Nanobody mutations at the surface of a glutaredoxin domain

The surface this nanobody covers is mostly helical, with methionine and phenylalanine side chains among polar and charged neighbours. It belongs to a glutaredoxin domain-containing protein from Bacillales. Every structure and every outcome described here comes from computational prediction, and none has been measured.

Target sequence: MKVQMLTKDGCPKCTQLKMFLEMGLGDKYKEDIEVIHKAEKPEKYDELVALHSLQTAPVLICGDEVLMNTDPMKAEEFLRTRLGK

Starting nanobody, 121 residues: DVQLQESGGGSVQAGGSLTLSCTASGLVSSIEWAGWYRQAPGKERELIATIDSDGVAVYKDSVQGRFIITRDNTGDNTKSTVTLQMNRLKPEDTAVYYCNTIQLSSKESTWGQGTRVTVSS

Predicted starting complex, target first:
Amino acid sequence: MKVQMLTKDGCPKCTQLKMFLEMGLGDKYKEDIEVIHKAEKPEKYDELVALHSLQTAPVLICGDEVLMNTDPMKAEEFLRTRLGK
Amino acid sequence: DVQLQESGGGSVQAGGSLTLSCTASGLVSSIEWAGWYRQAPGKERELIATIDSDGVAVYKDSVQGRFIITRDNTGDNTKSTVTLQMNRLKPEDTAVYYCNTIQLSSKESTWGQGTRVTVSS
Repeated sequence: MKVQMLTKDGCPKCTQLKMFLEMGLGDKYKEDIEVIHKAEKPEKYDELVALHSLQTAPVLICGDEVLMNTDPMKAEEFLRTRLGK
Repeated sequence: DVQLQESGGGSVQAGGSLTLSCTASGLVSSIEWAGWYRQAPGKERELIATIDSDGVAVYKDSVQGRFIITRDNTGDNTKSTVTLQMNRLKPEDTAVYYCNTIQLSSKESTWGQGTRVTVSS
């Protein structure tokens, strides 16, 4: 999977992004995104937070590139331009 | 069931304006997110404008400054209208335009059937 999505419980913007990817984009990128949930993968989550100096969730990560403002338009653009779909 | 009715499409000369409307009916809750997509002949459908429940709009670069998305929840949570004002239209804006809505509380997503916009030189 080329893209990592950092997410956590109690995060309305995480819920919005998840629903947009599923319902707005029809799961087009489902197999391209590794979901890293803080409660399920806390060590991996914390490692990525430290590596990229992250302050918020959700976040999309592709290699060294990070999208912290994950509104639907920016998220679609990030995924499309980096995954070629 | 939720139904979307798109309207406002048609033919216009370059430099002209059109207003598209997307009216959702049969809602069980308010629309929390709405987007306009377009599909030109032989191309993939592309997301061009979005608006969230707070009224925050975001645009694709190709339409930024020319298109305006707005929403109107005129006091009836079972009905909602999302509008796309298209100004300074170019022939490259020729496409079928689709509205999509997402209702987070009911976990439903609905698409309109599309409305054609033709921009001639």

Residues are numbered sequentially along each chain, without an antibody numbering scheme. In the starting model, the binder's CDR3 loop lies over the target's Gln16, Met19, Phe20 and Met23. Trp33 in CDR1 meets target Phe20 and Pro72, while Thr50 and Val58 in CDR2 rest against target Met73. From the framework, Leu47 contacts target Phe20 and Met73, Tyr37 hydrogen-bonds to the backbone of target Gly24, and Glu44 forms a salt bridge with target Lys28.

All mutations are in the binder. Each mutant is made from, and compared with, the best design so far, called the reference, which at first is the starting nanobody.

1. What happens on changing asparagine 100 to arginine and serine 109 to asparagine, both in CDR3? Result: the mutant is predicted to destabilize the complex greatly, and the reference stays. In the reference, Asn100 grazes target Gly24 and Ser109 lies against target Met23, but the mutant cannot be placed reliably on the target. Both new side chains are larger, and arginine brings a charge toward an uncharged patch. Crowding is a plausible cause, though either mutation could be responsible.

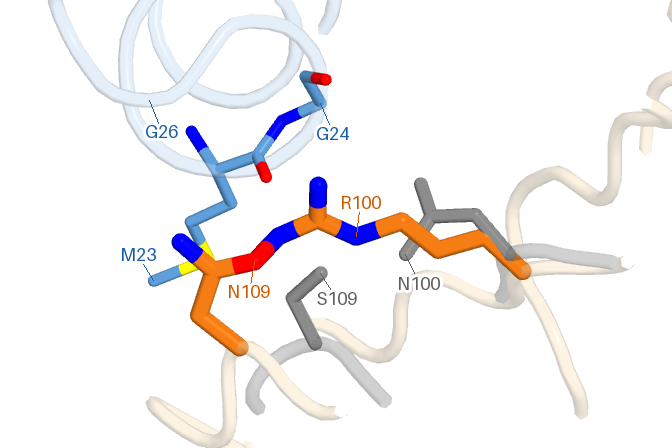
Asparagine 100 to arginine and serine 109 to asparagine, overlaid on the reference pose near target Met23, Gly24 and Gly26, with old side chains gray, new ones orange and target residues blue. Dashes in these pictures mark polar contacts in a single prediction; the description keeps to bonds found in a majority of the models.

2. How does the design respond to isoleucine 102 to leucine together with glutamate 108 to lysine, in CDR3? Result: the pair is predicted to stabilize the complex, and this mutant becomes the reference. Ile102 contacts target Met19 and Phe20, whereas Leu102 keeps only Met19. The faint contact at position 108 moves from target Met23 to Met19. Elsewhere, binder Leu47 gains target Pro72 and binder Leu104 gains target Pro12. Moving the side-chain branch away from the backbone at 102 may let the binder settle differently, but the charge reversal at 108 could matter as well.

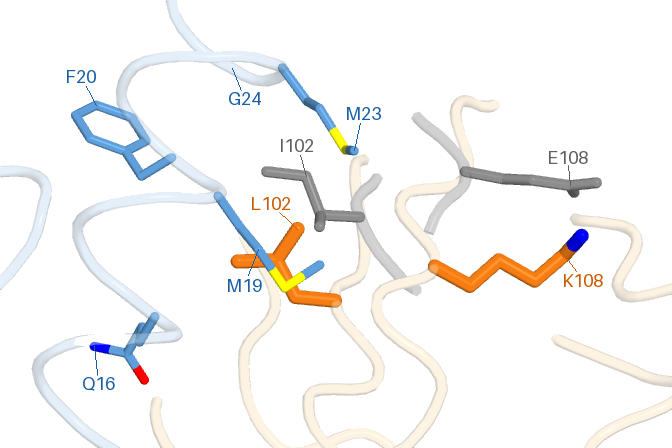
Isoleucine 102 to leucine and glutamate 108 to lysine, with target Gln16, Met19, Phe20, Met23 and Gly24.

3. What follows from leucine 102 to isoleucine and leucine 104 to glycine? Result: a large destabilization is predicted, so neither mutation is kept. Leu102 sits on target Met19 and Leu104 on target Pro12 and Gln16 in the reference, while the mutant has no dependable binding geometry. Glycine removes a nonpolar side chain and makes the loop more flexible, either of which could be costly. The return to isoleucine may add to the loss.

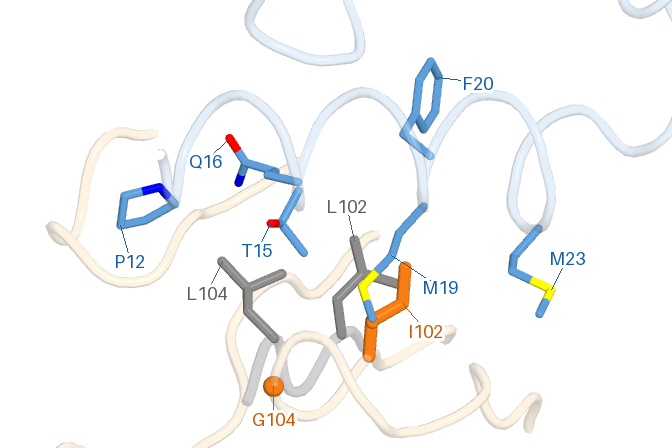
Leucine 102 to isoleucine and leucine 104 to glycine, with target Pro12, Thr15, Gln16, Met19, Phe20 and Met23.

4. What is the effect of threonine 50 to alanine in CDR2, combined with leucine 104 to alanine in CDR3? Result: these mutations are predicted to destabilize the complex severely, and the reference is retained. The model no longer settles on a position for the binder. Thr50 normally meets target Met73, and Leu104 meets target Pro12 and Gln16. A lone methyl group may be too short to reach at either site, although the two losses cannot be separated.

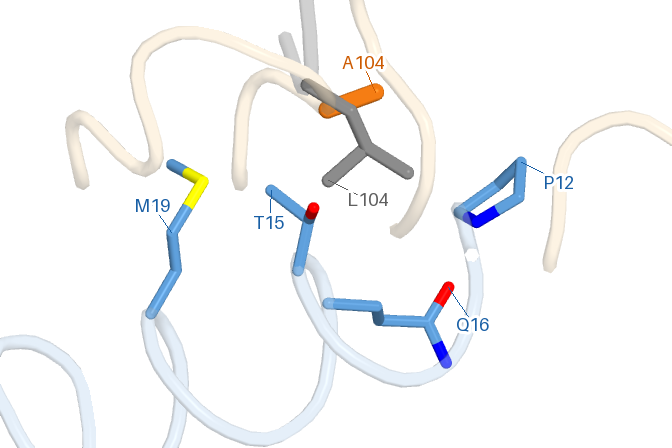
Leucine 104 to alanine, overlaid on the reference pose beside target Pro12, Thr15, Gln16 and Met19.

5. What does tryptophan 33 to serine do in CDR1? Result: this single mutation is predicted to destabilize the complex sharply and is discarded. In the current reference, Trp33 spans target Gln16 and Pro72, linking two parts of the site that are far apart in sequence. With serine, no trustworthy arrangement of the two proteins emerges. Aromatic faces pair well with proline rings, and a small hydroxyl side chain probably cannot replace that broad surface.

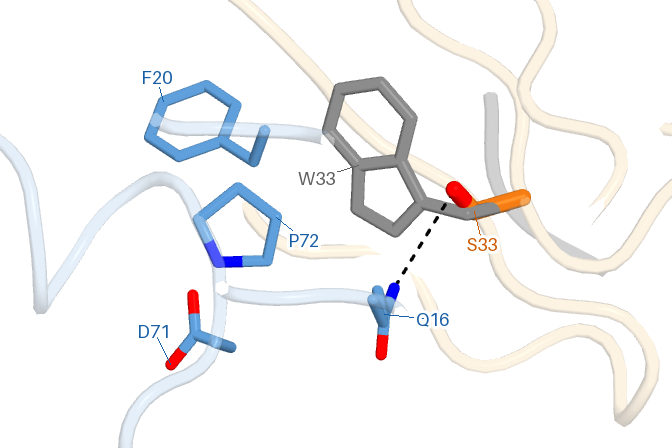
Tryptophan 33 to serine, with target Gln16, Phe20, Asp71 and Pro72.

6. How does CDR2 take threonine 50 to isoleucine and tyrosine 59 to tryptophan? Result: the mutant is predicted to destabilize the complex heavily, leaving the reference in place. Thr50 rests on target Met73 and Tyr59 only brushes it, but the mutant's position is too uncertain to assign contacts. Extra nonpolar bulk might seem to suit a methionine, yet there may be no room for it here. Either larger side chain could also disturb the binder's own structure.

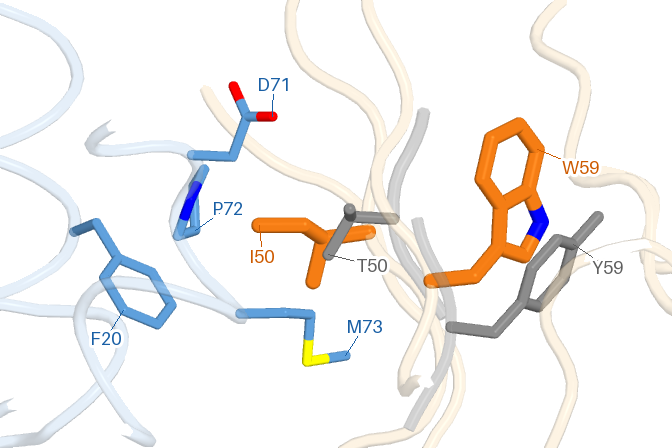
Threonine 50 to isoleucine and tyrosine 59 to tryptophan, with target Phe20, Asp71, Pro72 and Met73.

7. And what of threonine 50 to glycine with tyrosine 59 to histidine? Result: the prediction is a major destabilization, and the mutant is dropped. The same contacts with target Met73 are at stake, and no reliable complex is modelled. Both shrinking and enlarging position 50 have now accompanied large losses, which suggests that threonine has a particular fit there. A second mutation is present each time, so this remains an inference.

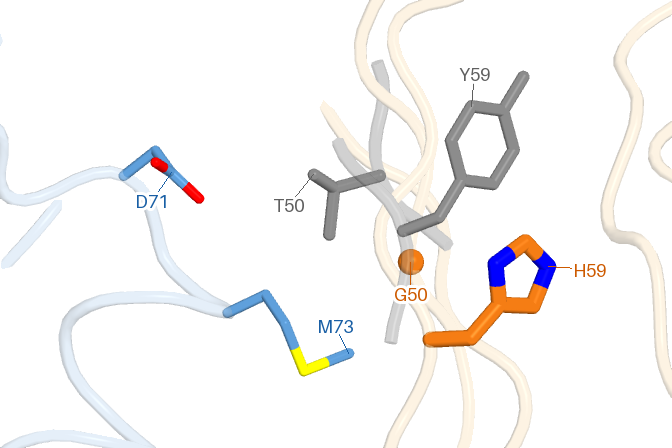
Threonine 50 to glycine and tyrosine 59 to histidine, with target Asp71 and Met73.

8. What comes of leucine 104 to valine and lysine 107 to phenylalanine in CDR3? Result: together they are predicted to stabilize the complex, and both pass into the new reference. Position 104 shifts from target Pro12 and Gln16 to Thr15, Gln16 and Met19. Lys107 only skims target Met19 and Met23, whereas Phe107 lies against both and against Thr15. Flexible, sulfur-containing methionine side chains make good partners for an aromatic ring, and the compact valine may help the loop sit close to the helix. The credit belongs to the pair.

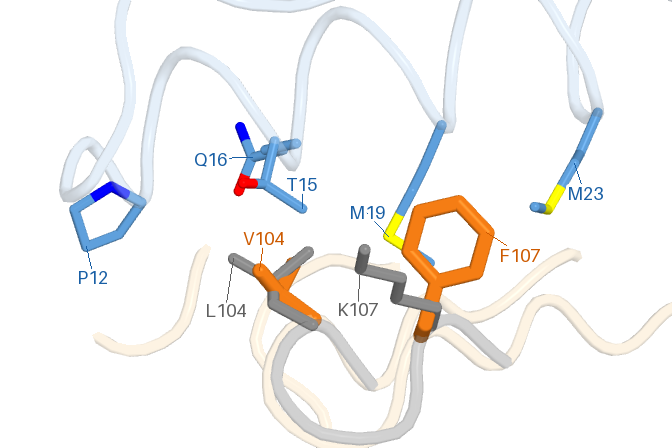
Leucine 104 to valine and lysine 107 to phenylalanine, with target Pro12, Thr15, Gln16, Met19 and Met23.

9. What happens with serine 53 to aspartate in CDR2 and phenylalanine 107 to lysine in CDR3? Result: predicted stability is about unchanged, so the reference keeps Ser53 and Phe107. Position 53 has no lasting contact with the target in either form. Lys107 holds on to target Thr15 but gives up the ring's close contacts with Met19 and Met23. Its long hydrocarbon stem may be an adequate substitute. This hints that Val104 contributes to the previous gain, unless Asp53 is masking a loss.

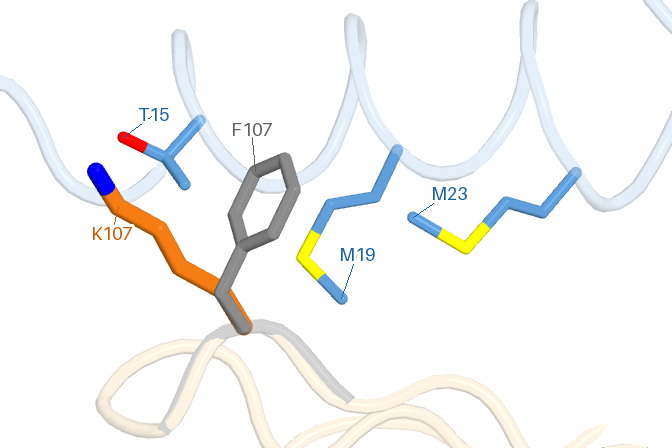
Phenylalanine 107 to lysine, with target Thr15, Met19 and Met23.

10. How does phenylalanine 107 to glycine compare, with nothing else altered? Result: glycine is predicted to destabilize the complex drastically, and Phe107 stays. The side chain covering target Thr15, Met19 and Met23 is gone, and the binder's placement becomes uncertain. Since lysine is tolerated, the position seems to need a substantial side chain, though not necessarily an aromatic one. Added backbone flexibility may also be part of the cost.

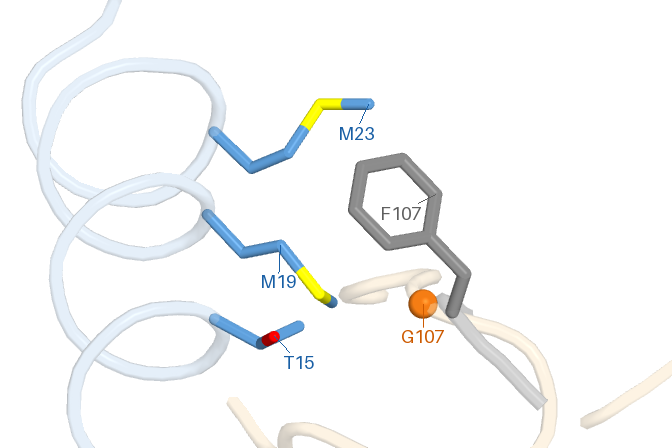
Phenylalanine 107 to glycine, with target Thr15, Met19 and Met23.

11. What is the outcome of valine 58 to threonine and tyrosine 59 to valine in CDR2? Result: the pair is predicted neither to stabilize nor to destabilize the complex appreciably, and is not adopted. Thr58, similar in shape to valine, keeps the contact with target Met73, and Val59 grazes that residue as tyrosine does. Binder Thr50 loses its own contact with Met73 at no evident cost. If Thr50 matters, its role may therefore lie in supporting the binder's structure.

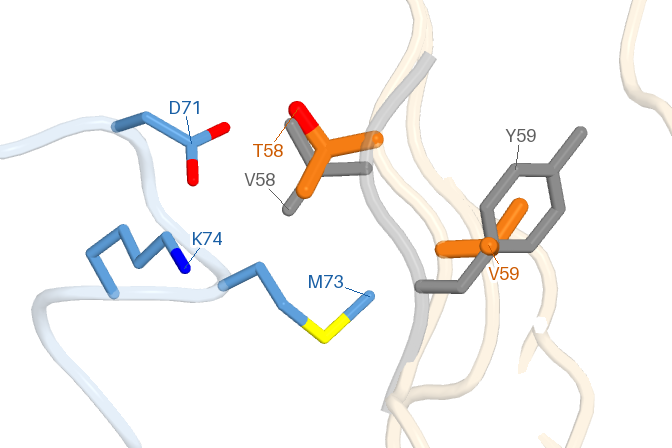
Valine 58 to threonine and tyrosine 59 to valine, with target Asp71, Met73 and Lys74.

12. What do threonine 50 to valine and valine 104 to leucine bring? Result: they are predicted to destabilize the complex greatly, and the reference stands. In it, Thr50 meets target Met73 and Val104 meets target Thr15, Gln16 and Met19, while the mutant yields no credible placement. Valine nearly matches threonine in shape but lacks its hydroxyl, which may be important at 50. Alternatively, Leu104, which is accommodated in the earlier references, may fit poorly alongside Phe107.

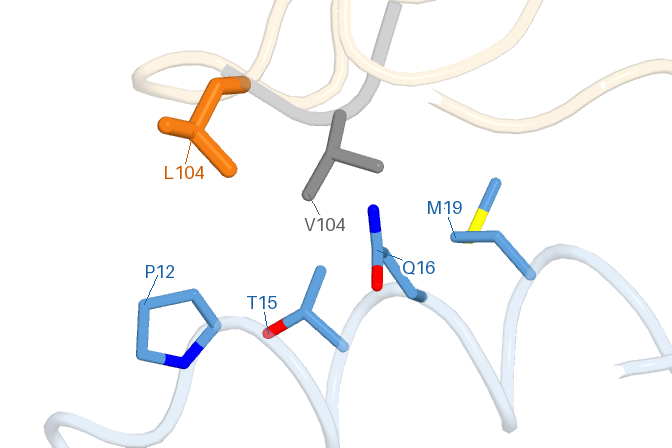
Valine 104 to leucine, with target Pro12, Thr15, Gln16 and Met19.

13. How does the complex fare with tyrosine 59 to threonine and leucine 102 to isoleucine? Result: a large predicted destabilization rules this mutant out. Thr59 still brushes target Met73. Ile102 keeps target Met19 and adds Phe20, but binder Phe107 loses both Met19 and Met23. Isoleucine, branched next to the backbone, may reposition CDR3, although Thr59 cannot be excluded as a cause. A contact gained at the mutated residue can come with losses further along the loop.

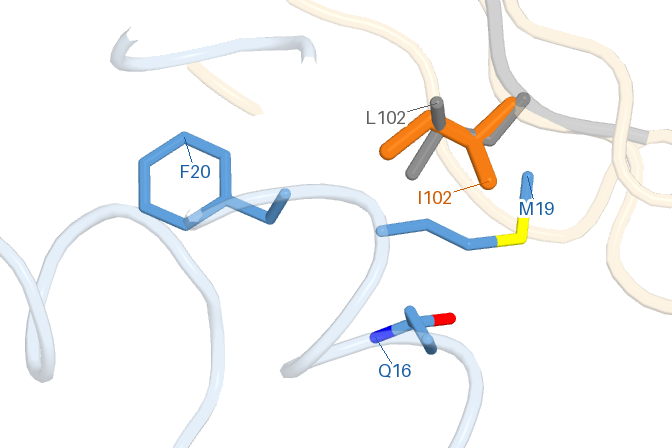
Leucine 102 to isoleucine, with target Gln16, Met19 and Phe20.

14. What does glutamate 32 to asparagine change in CDR1? Result: the predicted stability of the complex stays much the same, and Glu32 remains in the reference. Both side chains make only glancing contact with target Gln16. The negative charge appears to contribute little at this edge of the interface.

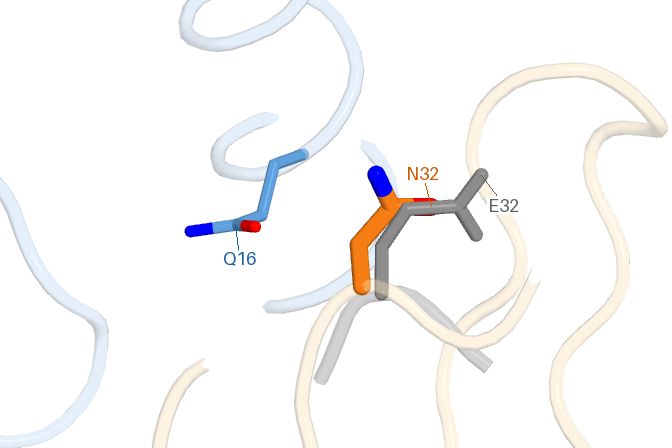
Glutamate 32 to asparagine, with target Gln16.

15. What follows from valine 104 to glutamine and phenylalanine 107 to histidine? Result: the combination is predicted to destabilize the complex severely and is set aside. Between them, Val104 and Phe107 cover target Thr15, Gln16, Met19 and Met23, and without them the model finds no convincing fit. Polar groups pay a price for leaving water, which methionines do little to repay. Because lysine is tolerated at 107, polarity there is an incomplete explanation, and Gln104 may be the larger problem.

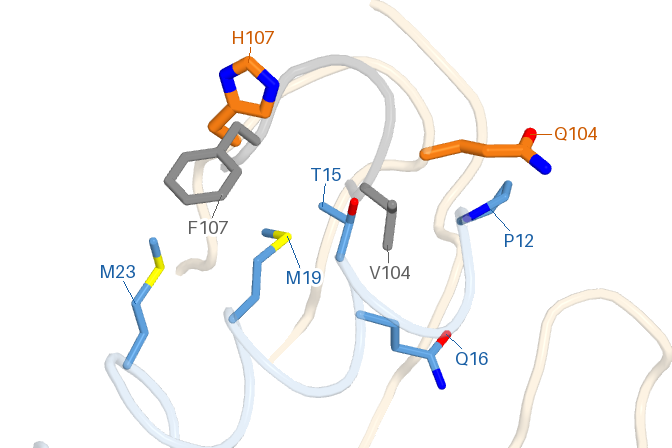
Valine 104 to glutamine and phenylalanine 107 to histidine, overlaid on the reference pose near target Pro12, Thr15, Gln16, Met19 and Met23.

16. What is the effect of tyrosine 59 to proline in CDR2 and serine 109 to threonine in CDR3? Result: this mutant is predicted to destabilize the complex, though less than the previous one, and is not kept. Pro59 still grazes target Met73 and Thr109 still rests on target Met23, but binder Leu47 loses target Pro72. Proline lacks a backbone NH and may distort the strand running near Leu47. The extra methyl at 109 could also contribute.

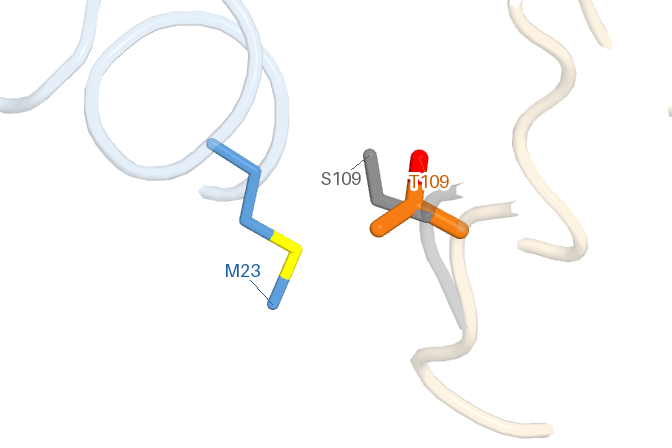
Serine 109 to threonine, with target Met23.

17. How does CDR3 respond to lysine 108 to proline? Result: the mutation is predicted to destabilize the complex sharply, so Lys108 stays. Lysine makes only a slight contact with target Met19, too little to explain why the mutant cannot be positioned reliably. More likely, proline's restricted backbone reshapes the loop, displacing the neighbouring Phe107 and Ser109 from the target's methionines.

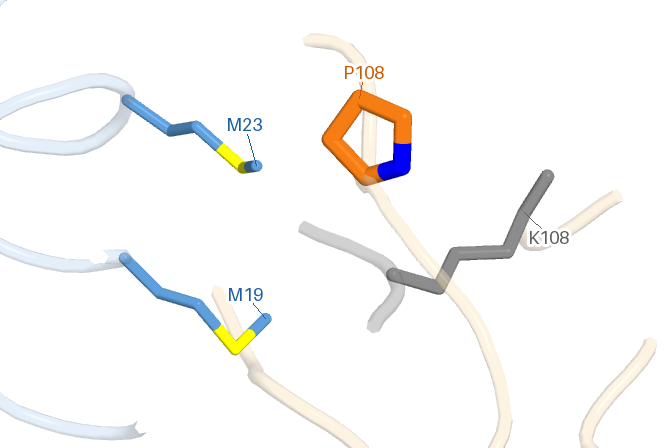
Lysine 108 to proline, overlaid on the reference pose beside target Met19 and Met23.

18. What does serine 106 to tyrosine do in CDR3? Result: it is predicted to stabilize the complex, and the mutant becomes the reference. Neither serine nor tyrosine makes a persistent contact with the target, so the contacts do not explain the gain. An effect on the loop's preferred shape is possible but unproven.

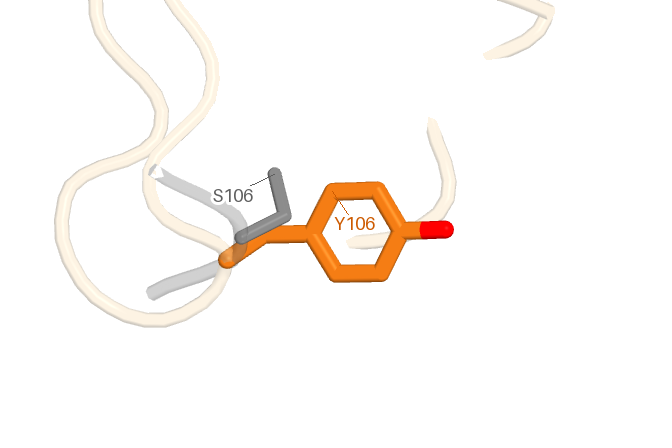
Serine 106 to tyrosine, with no target residue near enough to be drawn.

19. What comes of valine 58 to serine in CDR2? Result: essentially no change in stability is predicted, and the reference keeps Val58. Ser58 lies against target Met73 as valine does. Together with the earlier threonine mutant, this suggests that a small side chain is sufficient here, whether polar or nonpolar.

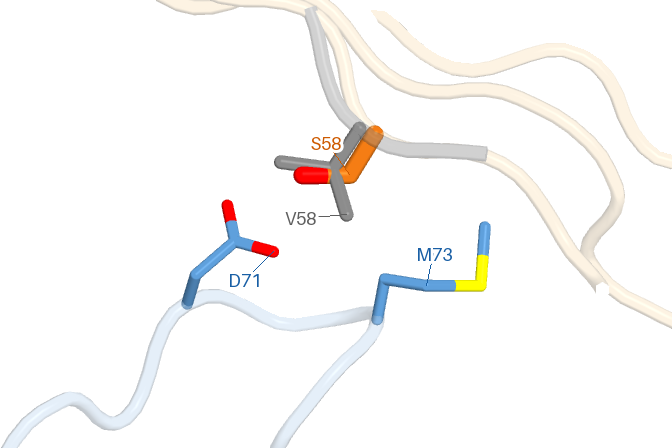
Valine 58 to serine, with target Asp71 and Met73.

The best design overall is mutant 18, which is predicted to form a far more stable complex than the starting nanobody, with moderate confidence in the modelled interface. It carries isoleucine 102 to leucine, leucine 104 to valine, serine 106 to tyrosine, lysine 107 to phenylalanine and glutamate 108 to lysine, all in CDR3.

Final sequence: DVQLQESGGGSVQAGGSLTLSCTASGLVSSIEWAGWYRQAPGKERELIATIDSDGVAVYKDSVQGRFIITRDNTGDNTKSTVTLQMNRLKPEDTAVYYCNTLQVSYFKSTWGQGTRVTVSS

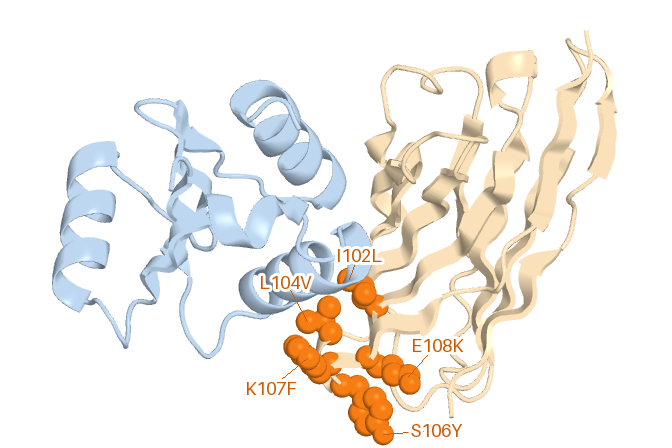
The whole final complex, with the target pale blue, the binder pale orange and the side chains that differ from the start as orange spheres.

Against this target, the predictions favor a CDR3 that lays nonpolar side chains along the helix bearing Met19 and Met23. In the final model, binder Leu102 meets target Met19, Val104 meets Pro12, Thr15 and Gln16, and Phe107 covers Thr15, Lys18, Met19 and Met23, with the small Ser109 also against Met23. Position 107 appears to need length or bulk, and lysine can serve. Tyrosine is favored at 106 for reasons the contacts leave open.

Beside that loop, the predictions favor the large aromatic Trp33 across target Gln16 and Pro72, and a small residue at 58 against target Met73. The framework supplies further contacts whose importance is untested. Leu47 lies on target Phe20, Pro72 and Met73, Tyr37 and Trp111 flank target Gly24, Arg45 hydrogen-bonds to that glycine's backbone, and Glu44 pairs with target Lys28. Also untested are the potentially repulsive pairings of binder Lys60 with target Arg80 and binder Asp61 with target Glu77.

The clearest things to avoid, each predicted to be costly on its own, are serine at 33, glycine at 107 and proline at 108. Paired mutations add less certain warnings against replacing Thr50, placing a very small or polar residue at 104, returning to isoleucine at 102, enlarging Asn100 or Ser109, and putting proline at 59.